Designing an antibody Fv against an antitoxin

How does an antibody grip a surface where charged and oily groups sit side by side? That is the problem posed by our target, an antitoxin. Its site mixes acidic and basic side chains with nonpolar ones across loops and helices, and any charge that a binder covers needs a partner to replace the water it loses. Every complex here is a computer model, and every outcome is a prediction drawn from those models, not a measurement.

The target: MDSKQLLDRITINPEVMIGKPTIRGLRITVEQILKALAAGITVQELLEDYPELEPEDIQAVLLYAAELVSEEQVFEVGTGT

The starting Fv: VH: QVQLQESGPGLVKPSETLSLTCTVSGFISSLAEYHWVRQAPGKGLEWLGVINDDGGTYYNTPFTSRLTISVDTSKNQFSLKLSSVTAADTAVYYCAREYMGVFDHWGQGTLVTVSS VL: EIVLTQSPDFQSVTPKEKVTITCRASQSVGRSLHWYQQKPDQSPKLLIKHATVLVSGIPSRFSGSGSGTDFTLTINSLEAEDAATYYCQQVGPTSLTFGQGTKLEIK

A model of the two together, with the target as the first chain:
Amino acid sequence: MDSKQLLDRITINPEVMIGKPTIRGLRITVEQILKALAAGITVQELLEDYPELEPEDIQAVLLYAAELVSEEQVFEVGTGT
Amino acid sequence: QVQLQESGPGLVKPSETLSLTCTVSGFISSLAEYHWVRQAPGKGLEWLGVINDDGGTYYNTPFTSRLTISVDTSKNQFSLKLSSVTAADTAVYYCAREYMGVFDHWGQGTLVTVSS
Amino acid sequence: EIVLTQSPDFQSVTPKEKVTITCRASQSVGRSLHWYQQKPDQSPKLLIKHATVLVSGIPSRFSGSGSGTDFTLTINSLEAEDAATYYCQQVGPTSLTFGQGTKLEIK
């Protein structure tokens, strides 16, 4: 799976969840998925409870978080809209 | 477990402002969004608008000129103000919490009557 | 705006019958379609989320199906306590609407 293709699943739209990172324009945020996983909810449970989610969405969330953690604060992230 | 409860005056005069508060047990979460819905007697459910913990709002189109929703996270409350009310605004008003696209908790509802 | 049209508006039903309620969206809502039960003087109660997922604690006689524009709520063996009004709801990125409701009464 191409990392670029995975990261394209993360959407930022000011009109959806007030601009929080979401999954493919759904009203499901990256933060919601990460905190569910941290609480011990399994990937399989998430996919069963939220059938519009795809396995690649979970991979995209984890990759996005890993990219954010790996960045130094010494440079600014280029702003999109 | 999260619980929501509406409070406010049950009677409002025409042309005045309807004002309600929803108290959230626990705290206003950054993982959720908070909604107002109403139901006129004998009628269906009508969505009014939504607010998040940061105060961002989105209103149903018919209400954009009259509706204000606000939040006070220090009090675990969010509020509704609907200006210039008429008898058509008589309804049971519900607050509700949305988590991951689903309204998972509703208040018990409060009847507001617009009458002279 | 997305309009949800339920059918029928009203149905008088006999216990143990299979009851089917439909909801049609004016444009695709994917699976972002939910079903609620409302009894007199009560707040709505979530039955089915995301078109097909039965909510924990809801009896298995309730089921949901569909995606896109056409959705169905089914009660496989009606019980007297199922007399209520049923609403479908879509929760889209920037819009949220309810169907007009379907009232079920016991014969």

Residues are numbered sequentially along each chain, without an antibody numbering scheme. At the start, heavy-chain CDR-H1 lies against target E31, Q32 and K35, while CDR-H3 reaches target R27, I28, Q32 and Y50. The light chain covers target D49 through E52 and also meets E15 and R27. Each design edits the baseline, the best sequence so far, and is compared with it.

1. We begin with heavy-chain S30T+N52D and light-chain R31S, a design computed to be unfavorable. Heavy-chain S30 hydrogen-bonds to target K20 and E31, whereas threonine only grazes them. Light-chain S31 keeps the arginine's contacts with target E52 but gives up P51, and heavy-chain position 52 rests on target I18 either way. Either loss could matter, but we cannot separate them.

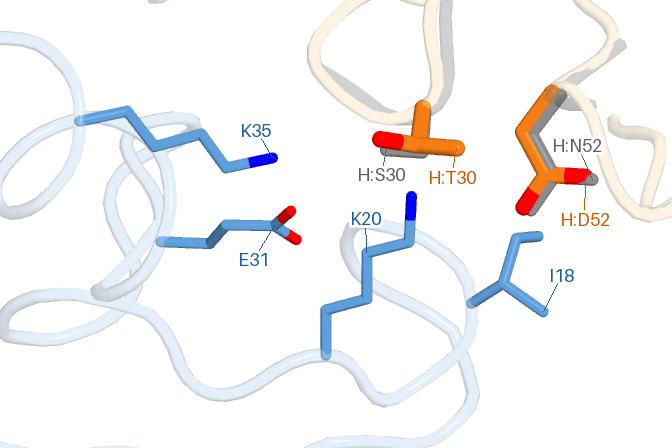
Heavy-chain S30T+N52D near target I18, K20, E31 and K35, with old side chains gray, new ones orange and target residues blue. Dashes in these pictures mark polar contacts in a single prediction; the description keeps to bonds found in a majority of the models.

2. Light-chain V53K leaves predicted binding about the same, so the baseline stands. This CDR-L2 valine lies against target D49 and P51. Lysine brings a complementary charge but only skims target E48 and D49, forming no salt bridge. Perhaps a loose attraction offsets the lost packing.

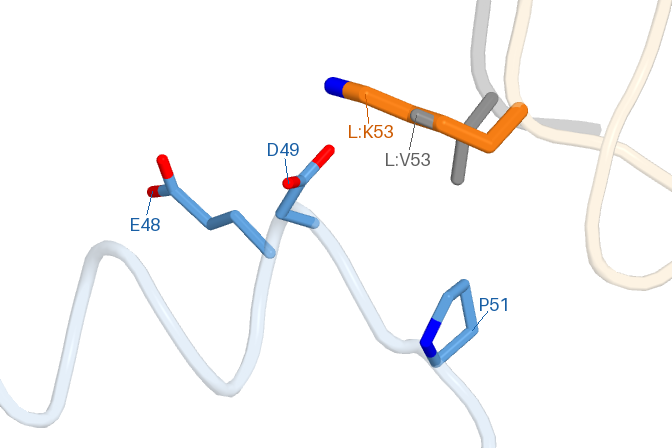
Light-chain V53K near target E48, D49 and P51.

3. Heavy-chain Y58Q is predicted to boost binding and enters the baseline. The CDR-H2 tyrosine has no lasting contact with the target, while glutamine brushes target E15 and R27. A flexible amide may suit these charged neighbors, though such faint contacts do not fully explain the gain.

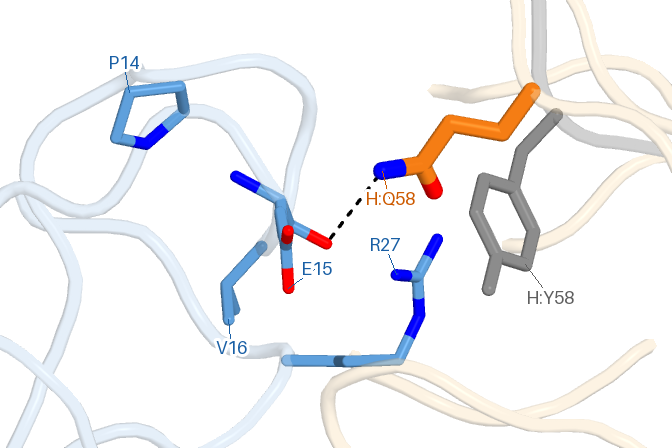
Heavy-chain Y58Q near target P14, E15, V16 and R27.

4. With heavy-chain E33L+Q58R+Y99G, the calculation shows little change, and we keep the baseline. Leucine retains packing with target M17 but drops the salt bridge to R27, arginine grazes target E15, and glycine abandons target Q32. Heavy-chain M100 also leaves target Y50. In possible compensation, light-chain K49 pairs with target D49 and light-chain V91 settles against target R27.

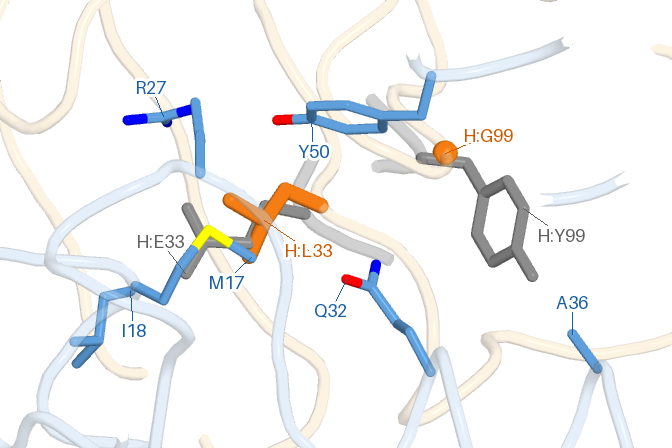
Heavy-chain E33L+Y99G near target M17, R27, Q32 and Y50.

5. Heavy-chain Y99N+G101R with light-chain S32D is strongly disfavored by the calculation. In the baseline, these positions meet target Q32, R27 and E52, respectively. The new design has no reliable modeled placement, so its contacts are unknown. Arginine near target R27 and aspartate near target E52 would both bring like charges together, which is one plausible cause.

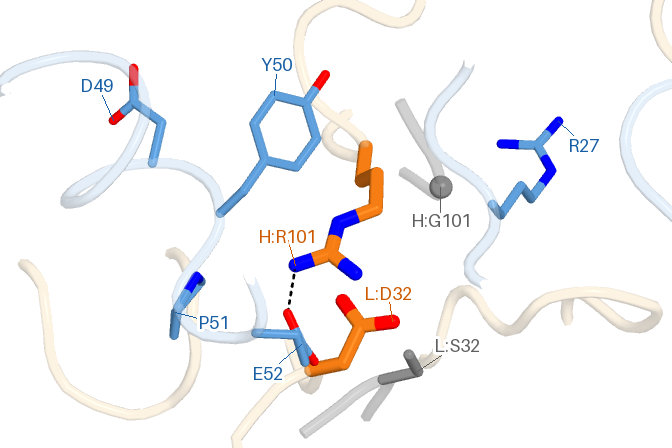
Heavy-chain G101R and light-chain S32D with target R27, D49, Y50, P51 and E52.

6. Next, heavy-chain L31V+Y99L with light-chain V91A is predicted to diminish binding greatly. Heavy-chain V31 preserves the contacts with target E31, Q32 and K35, but heavy-chain L99 scarcely reaches Q32, where tyrosine packs. Light-chain position 91 remains marginal to target R27. Both heavy-chain G101 and light-chain P93 lose backbone hydrogen bonds to that arginine, which may outweigh new polar contacts with target K35 and D49.

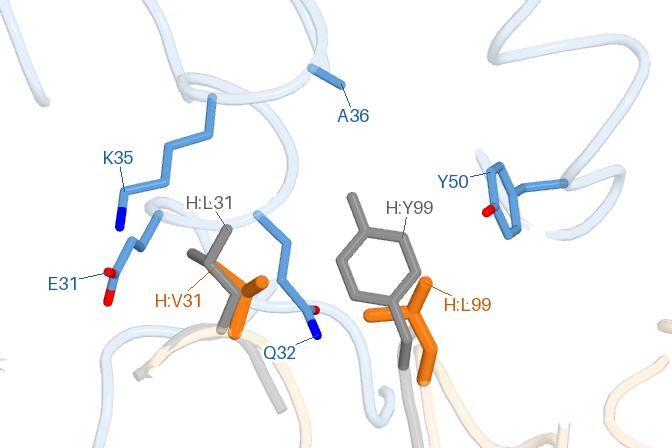
Heavy-chain L31V+Y99L near target E31, Q32, K35 and Y50.

7. Heavy-chain E33L+D54K with light-chain R31K is computed to be favorable, and all three edits carry forward. Heavy-chain L33 keeps target M17, a natural partner for leucine, while heavy-chain position 54 makes no stable contact before or after. Light-chain K31 holds target E52 but releases P51. Salt bridges from heavy-chain E33 to target R27 and from heavy-chain D53 to target K20 disappear, yet heavy-chain Q58 gains packing with target I18, and light-chain V91 with target R27. That packing, or a more positive binder facing an acid-rich site, may account for the gain.

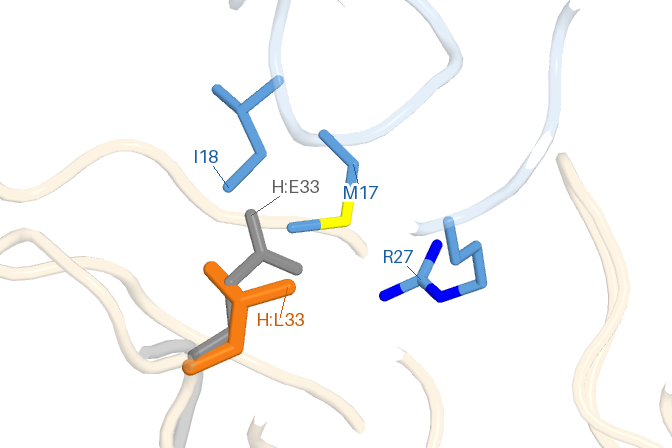
Heavy-chain E33L near target M17, I18 and R27.

8. Heavy-chain L31F+G101Q is disfavored by the calculation. Phenylalanine keeps target Q32 and K35 but loses E31. Glutamine trades glycine's backbone hydrogen bond with target R27 for packing there and a hydrogen bond to target Y50, and light-chain P93 loses its own bond to R27. The added bulk may disturb a close fit.

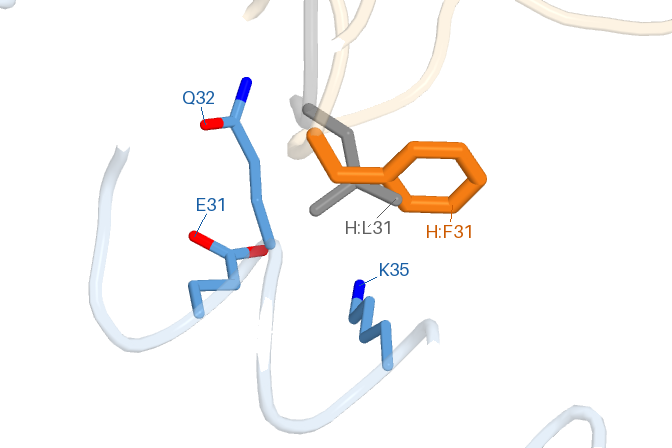
Heavy-chain L31F near target E31, Q32 and K35.

9. Heavy-chain L31F+M100N with light-chain G30K is computed to be highly unfavorable. In the baseline, heavy-chain L31 lies on the target helix, heavy-chain M100 nestles among target I28, Q32 and Y50, and light-chain G30 skirts target E52. The edited complex cannot be modeled with confidence. Losing methionine's nonpolar packing is a reasonable suspect, but any of the edits could contribute.

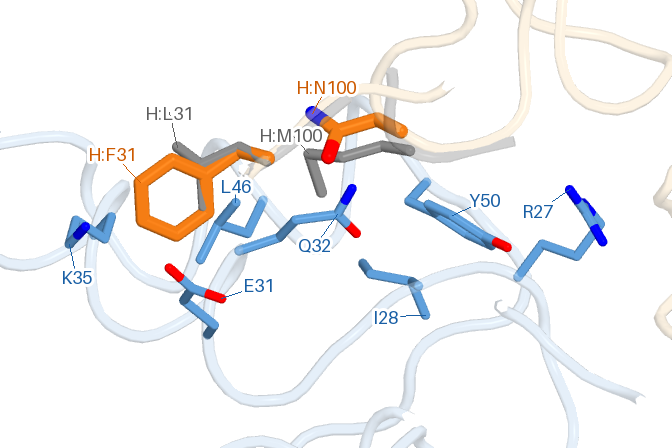
Heavy-chain L31F+M100N, laid onto the earlier design's pose, near target I28, E31, Q32, K35 and Y50.

10. Light-chain P93K is computed to be roughly neutral and is not kept. This CDR-L3 proline rests against target V16 and hydrogen-bonds through its backbone to target R27. Lysine makes only glancing contact with those residues and target E15. The contacts do not explain why this costs so little.

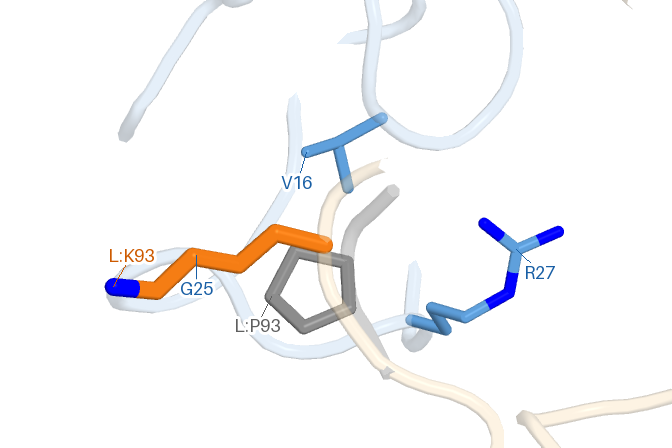
Light-chain P93K near target V16, G25 and R27.

11. Heavy-chain Y99R with light-chain G30K+V91Y is predicted to diminish binding sharply. The edits replace the ring beside target Q32, add a charge near target E52 and enlarge the valine against target R27. Crowding around that arginine is conceivable, but the modeled arrangement is too uncertain to tell us.

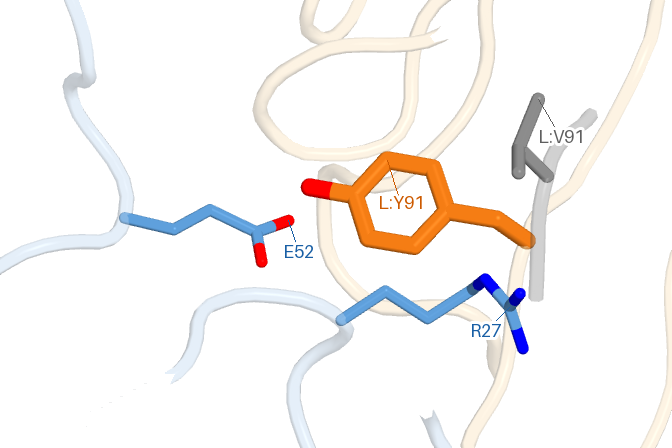
Light-chain V91Y with target R27 and E52.

12. Heavy-chain M100N, now alone, is computed to be unfavorable. Methionine's packing against target I28, Q32 and Y50 gives way to a hydrogen bond with Q32, and contacts elsewhere with target I18 and R27 lapse. A short amide seems a poor substitute for a long, pliable, nonpolar side chain here. The penalty is smaller than in design 9, suggesting that the other edits there add harm.

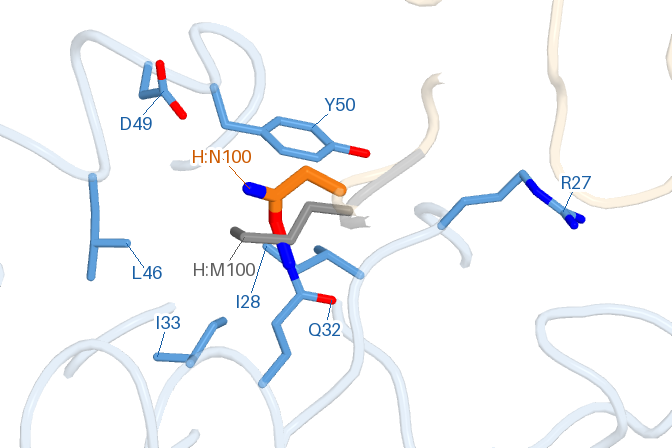
Heavy-chain M100N near target R27, I28, Q32 and Y50.

13. Heavy-chain Y99K is heavily disfavored by the calculation. Lysine hardly meets target Q32, and nearby heavy-chain G101 loses its backbone bond to target R27, although other contacts with R27 and P51 appear. Since glycine at heavy-chain 99 is tolerated within design 4, ring loss may not be the whole story. A long, charged replacement may also unsettle the loop.

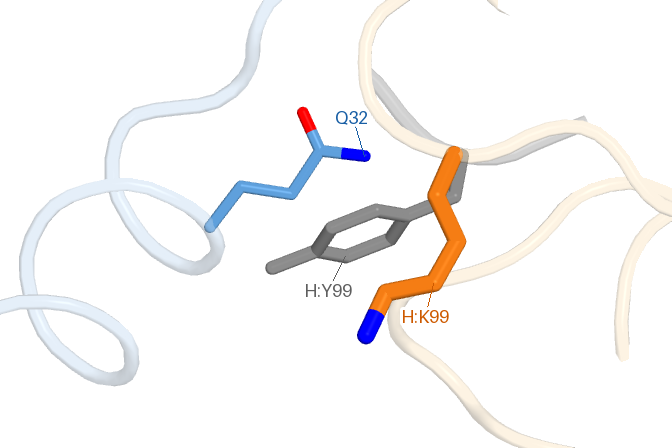
Heavy-chain Y99K near target Q32.

14. Heavy-chain Y99F with light-chain G30K is predicted to diminish binding. Phenylalanine lacks only tyrosine's hydroxyl, yet packing against target Q32 fades to a light touch on Q32 and Y50. The lysine, like the glycine before it, stays at the fringe of target E52. The hydroxyl may help position the ring, though this design does not isolate it.

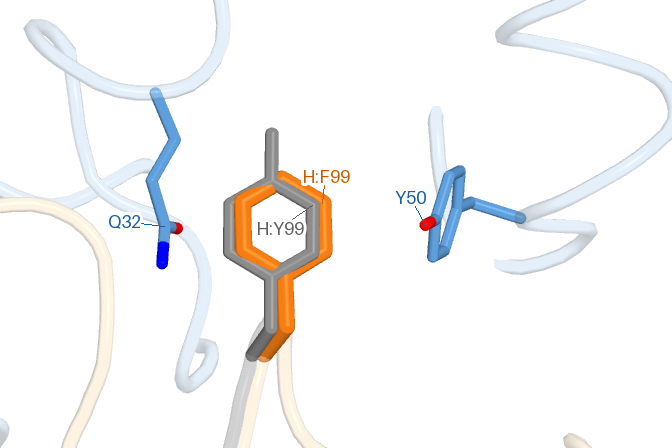
Heavy-chain Y99F near target Q32 and Y50.

15. Heavy-chain L31V with light-chain V91S is favored by the calculation and becomes the baseline. Valine keeps leucine's contacts with target E31, Q32 and K35, while serine eases away from target R27. Heavy-chain S30 gains a hydrogen bond to target K35, and light-chain H50 gains one to target E52. Light-chain K31 exchanges its backbone bond to E52 for packing with target P51. Smaller side chains may let their neighbors settle better, with the credit belonging to the pair. Heavy-chain L31V also appears in design 6, so its companions evidently matter.

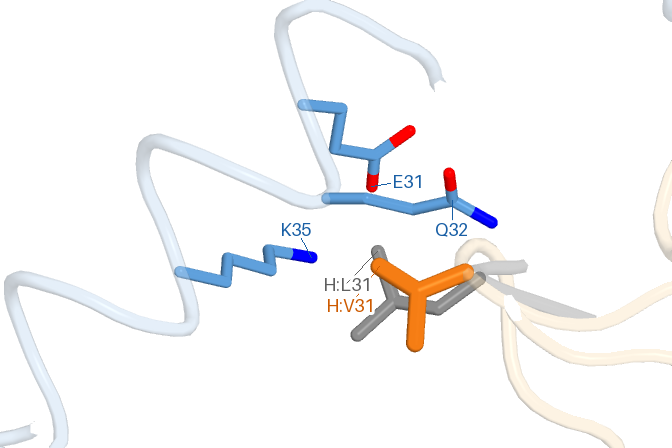
Heavy-chain L31V near target E31, Q32 and K35.

16. Heavy-chain V31K with light-chain P93F+T94K is computed to be very unfavorable. Heavy-chain K31 retains the backbone bond to target Q32 but stops packing there, and heavy-chain S30 loses target K35. Light-chain F93, like the proline in this baseline, makes only faint contact, while light-chain K94 adds a salt bridge to target E15. Placing lysine beside target K35 may cost more than that bridge returns.

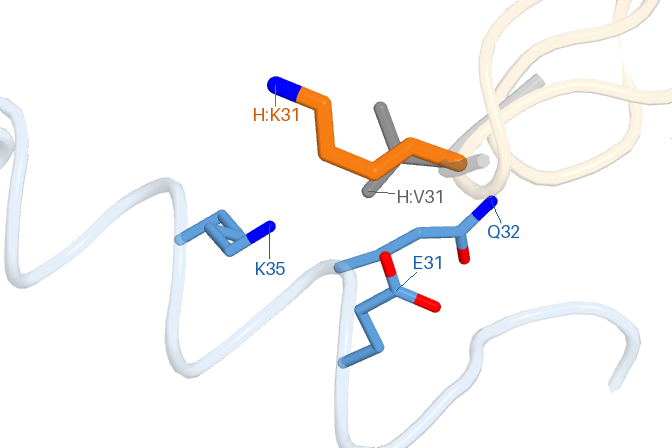
Heavy-chain V31K near target E31, Q32 and K35.

17. Heavy-chain G101L with light-chain T94Q is predicted to diminish binding severely. Glycine only brushes target R27 in this baseline, whereas leucine presses against R27, I28 and E52. Glutamine adds a hydrogen bond to target E15, and heavy-chain D53 regains its salt bridge to target K20. However, heavy-chain Y99 leaves target Q32. The new contacts may come at the price of a distorted CDR-H3.

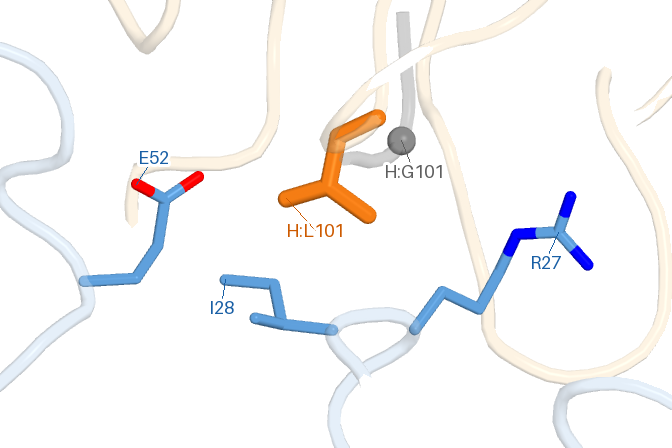
Heavy-chain G101L near target R27, I28 and E52.

18. Heavy-chain S30D+G56A is disfavored by the calculation. Serine hydrogen-bonds to both target E31 and K35, while aspartate forms a salt bridge with K35 but puts its negative charge close to E31. The backbone bond to target K20 survives, and alanine packs more fully than glycine against target I18. Repulsion from target E31 is a plausible explanation.

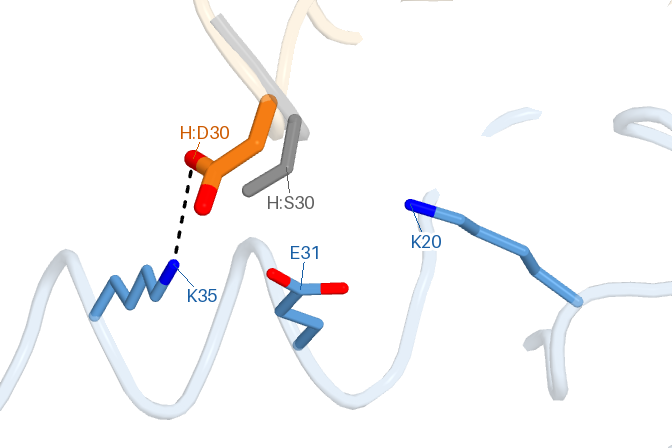
Heavy-chain S30D near target K20, E31 and K35.

The best overall is design 15, which is predicted to bind far better than the start and has a confidently modeled interface. It carries heavy-chain L31V+E33L+D54K+Y58Q and light-chain R31K+V91S.

Its sequence: VH: QVQLQESGPGLVKPSETLSLTCTVSGFISSVALYHWVRQAPGKGLEWLGVINDKGGTQYNTPFTSRLTISVDTSKNQFSLKLSSVTAADTAVYYCAREYMGVFDHWGQGTLVTVSS VL: EIVLTQSPDFQSVTPKEKVTITCRASQSVGKSLHWYQQKPDQSPKLLIKHATVLVSGIPSRFSGSGSGTDFTLTINSLEAEDAATYYCQQSGPTSLTFGQGTKLEIK

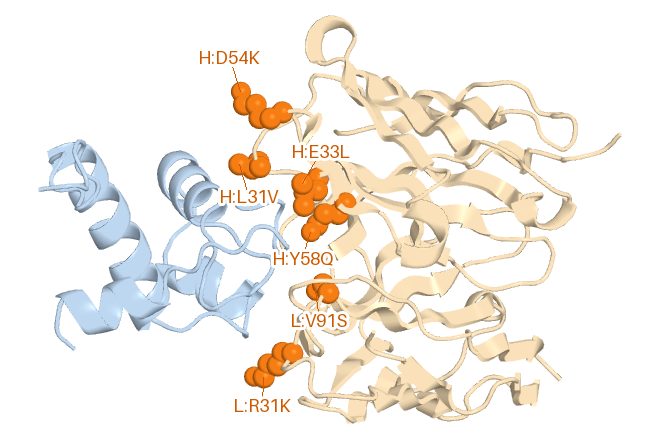
The whole final complex, with the target pale blue, the binder pale orange and side chains that differ from the start as orange spheres.

So what does this target want? Along its E31, Q32 and K35 helix, the predictions favor compact, uncharged residues: serine at heavy-chain 30 to hydrogen-bond with both charges, and valine at heavy-chain 31 to pack. In CDR-H3, they favor tyrosine at heavy-chain 99 against target Q32, nonpolar methionine at 100 against target I28 and Y50, and glycine at 101. Heavy-chain E98, never edited, supplies the salt bridge to target R27.

Around that center, the predictions favor glutamine at heavy-chain 58, beside target E15 and I18. As parts of combined edits, they also favor leucine at heavy-chain 33 on target M17, lysine at light-chain 31 on target P51 and E52, and a small serine at light-chain 91. Light-chain S32 and H50 provide hydrogen bonds to target E52, and light-chain T94 rests against target E15.

The predictions argue against lysine at heavy-chain 99 and asparagine at heavy-chain 100 and, less directly, against bulk at heavy-chain 101 or a charge placed beside a like charge. On this mixed surface, they tend to favor preserving the fit of CDR-H1 and CDR-H3 over adding another salt bridge.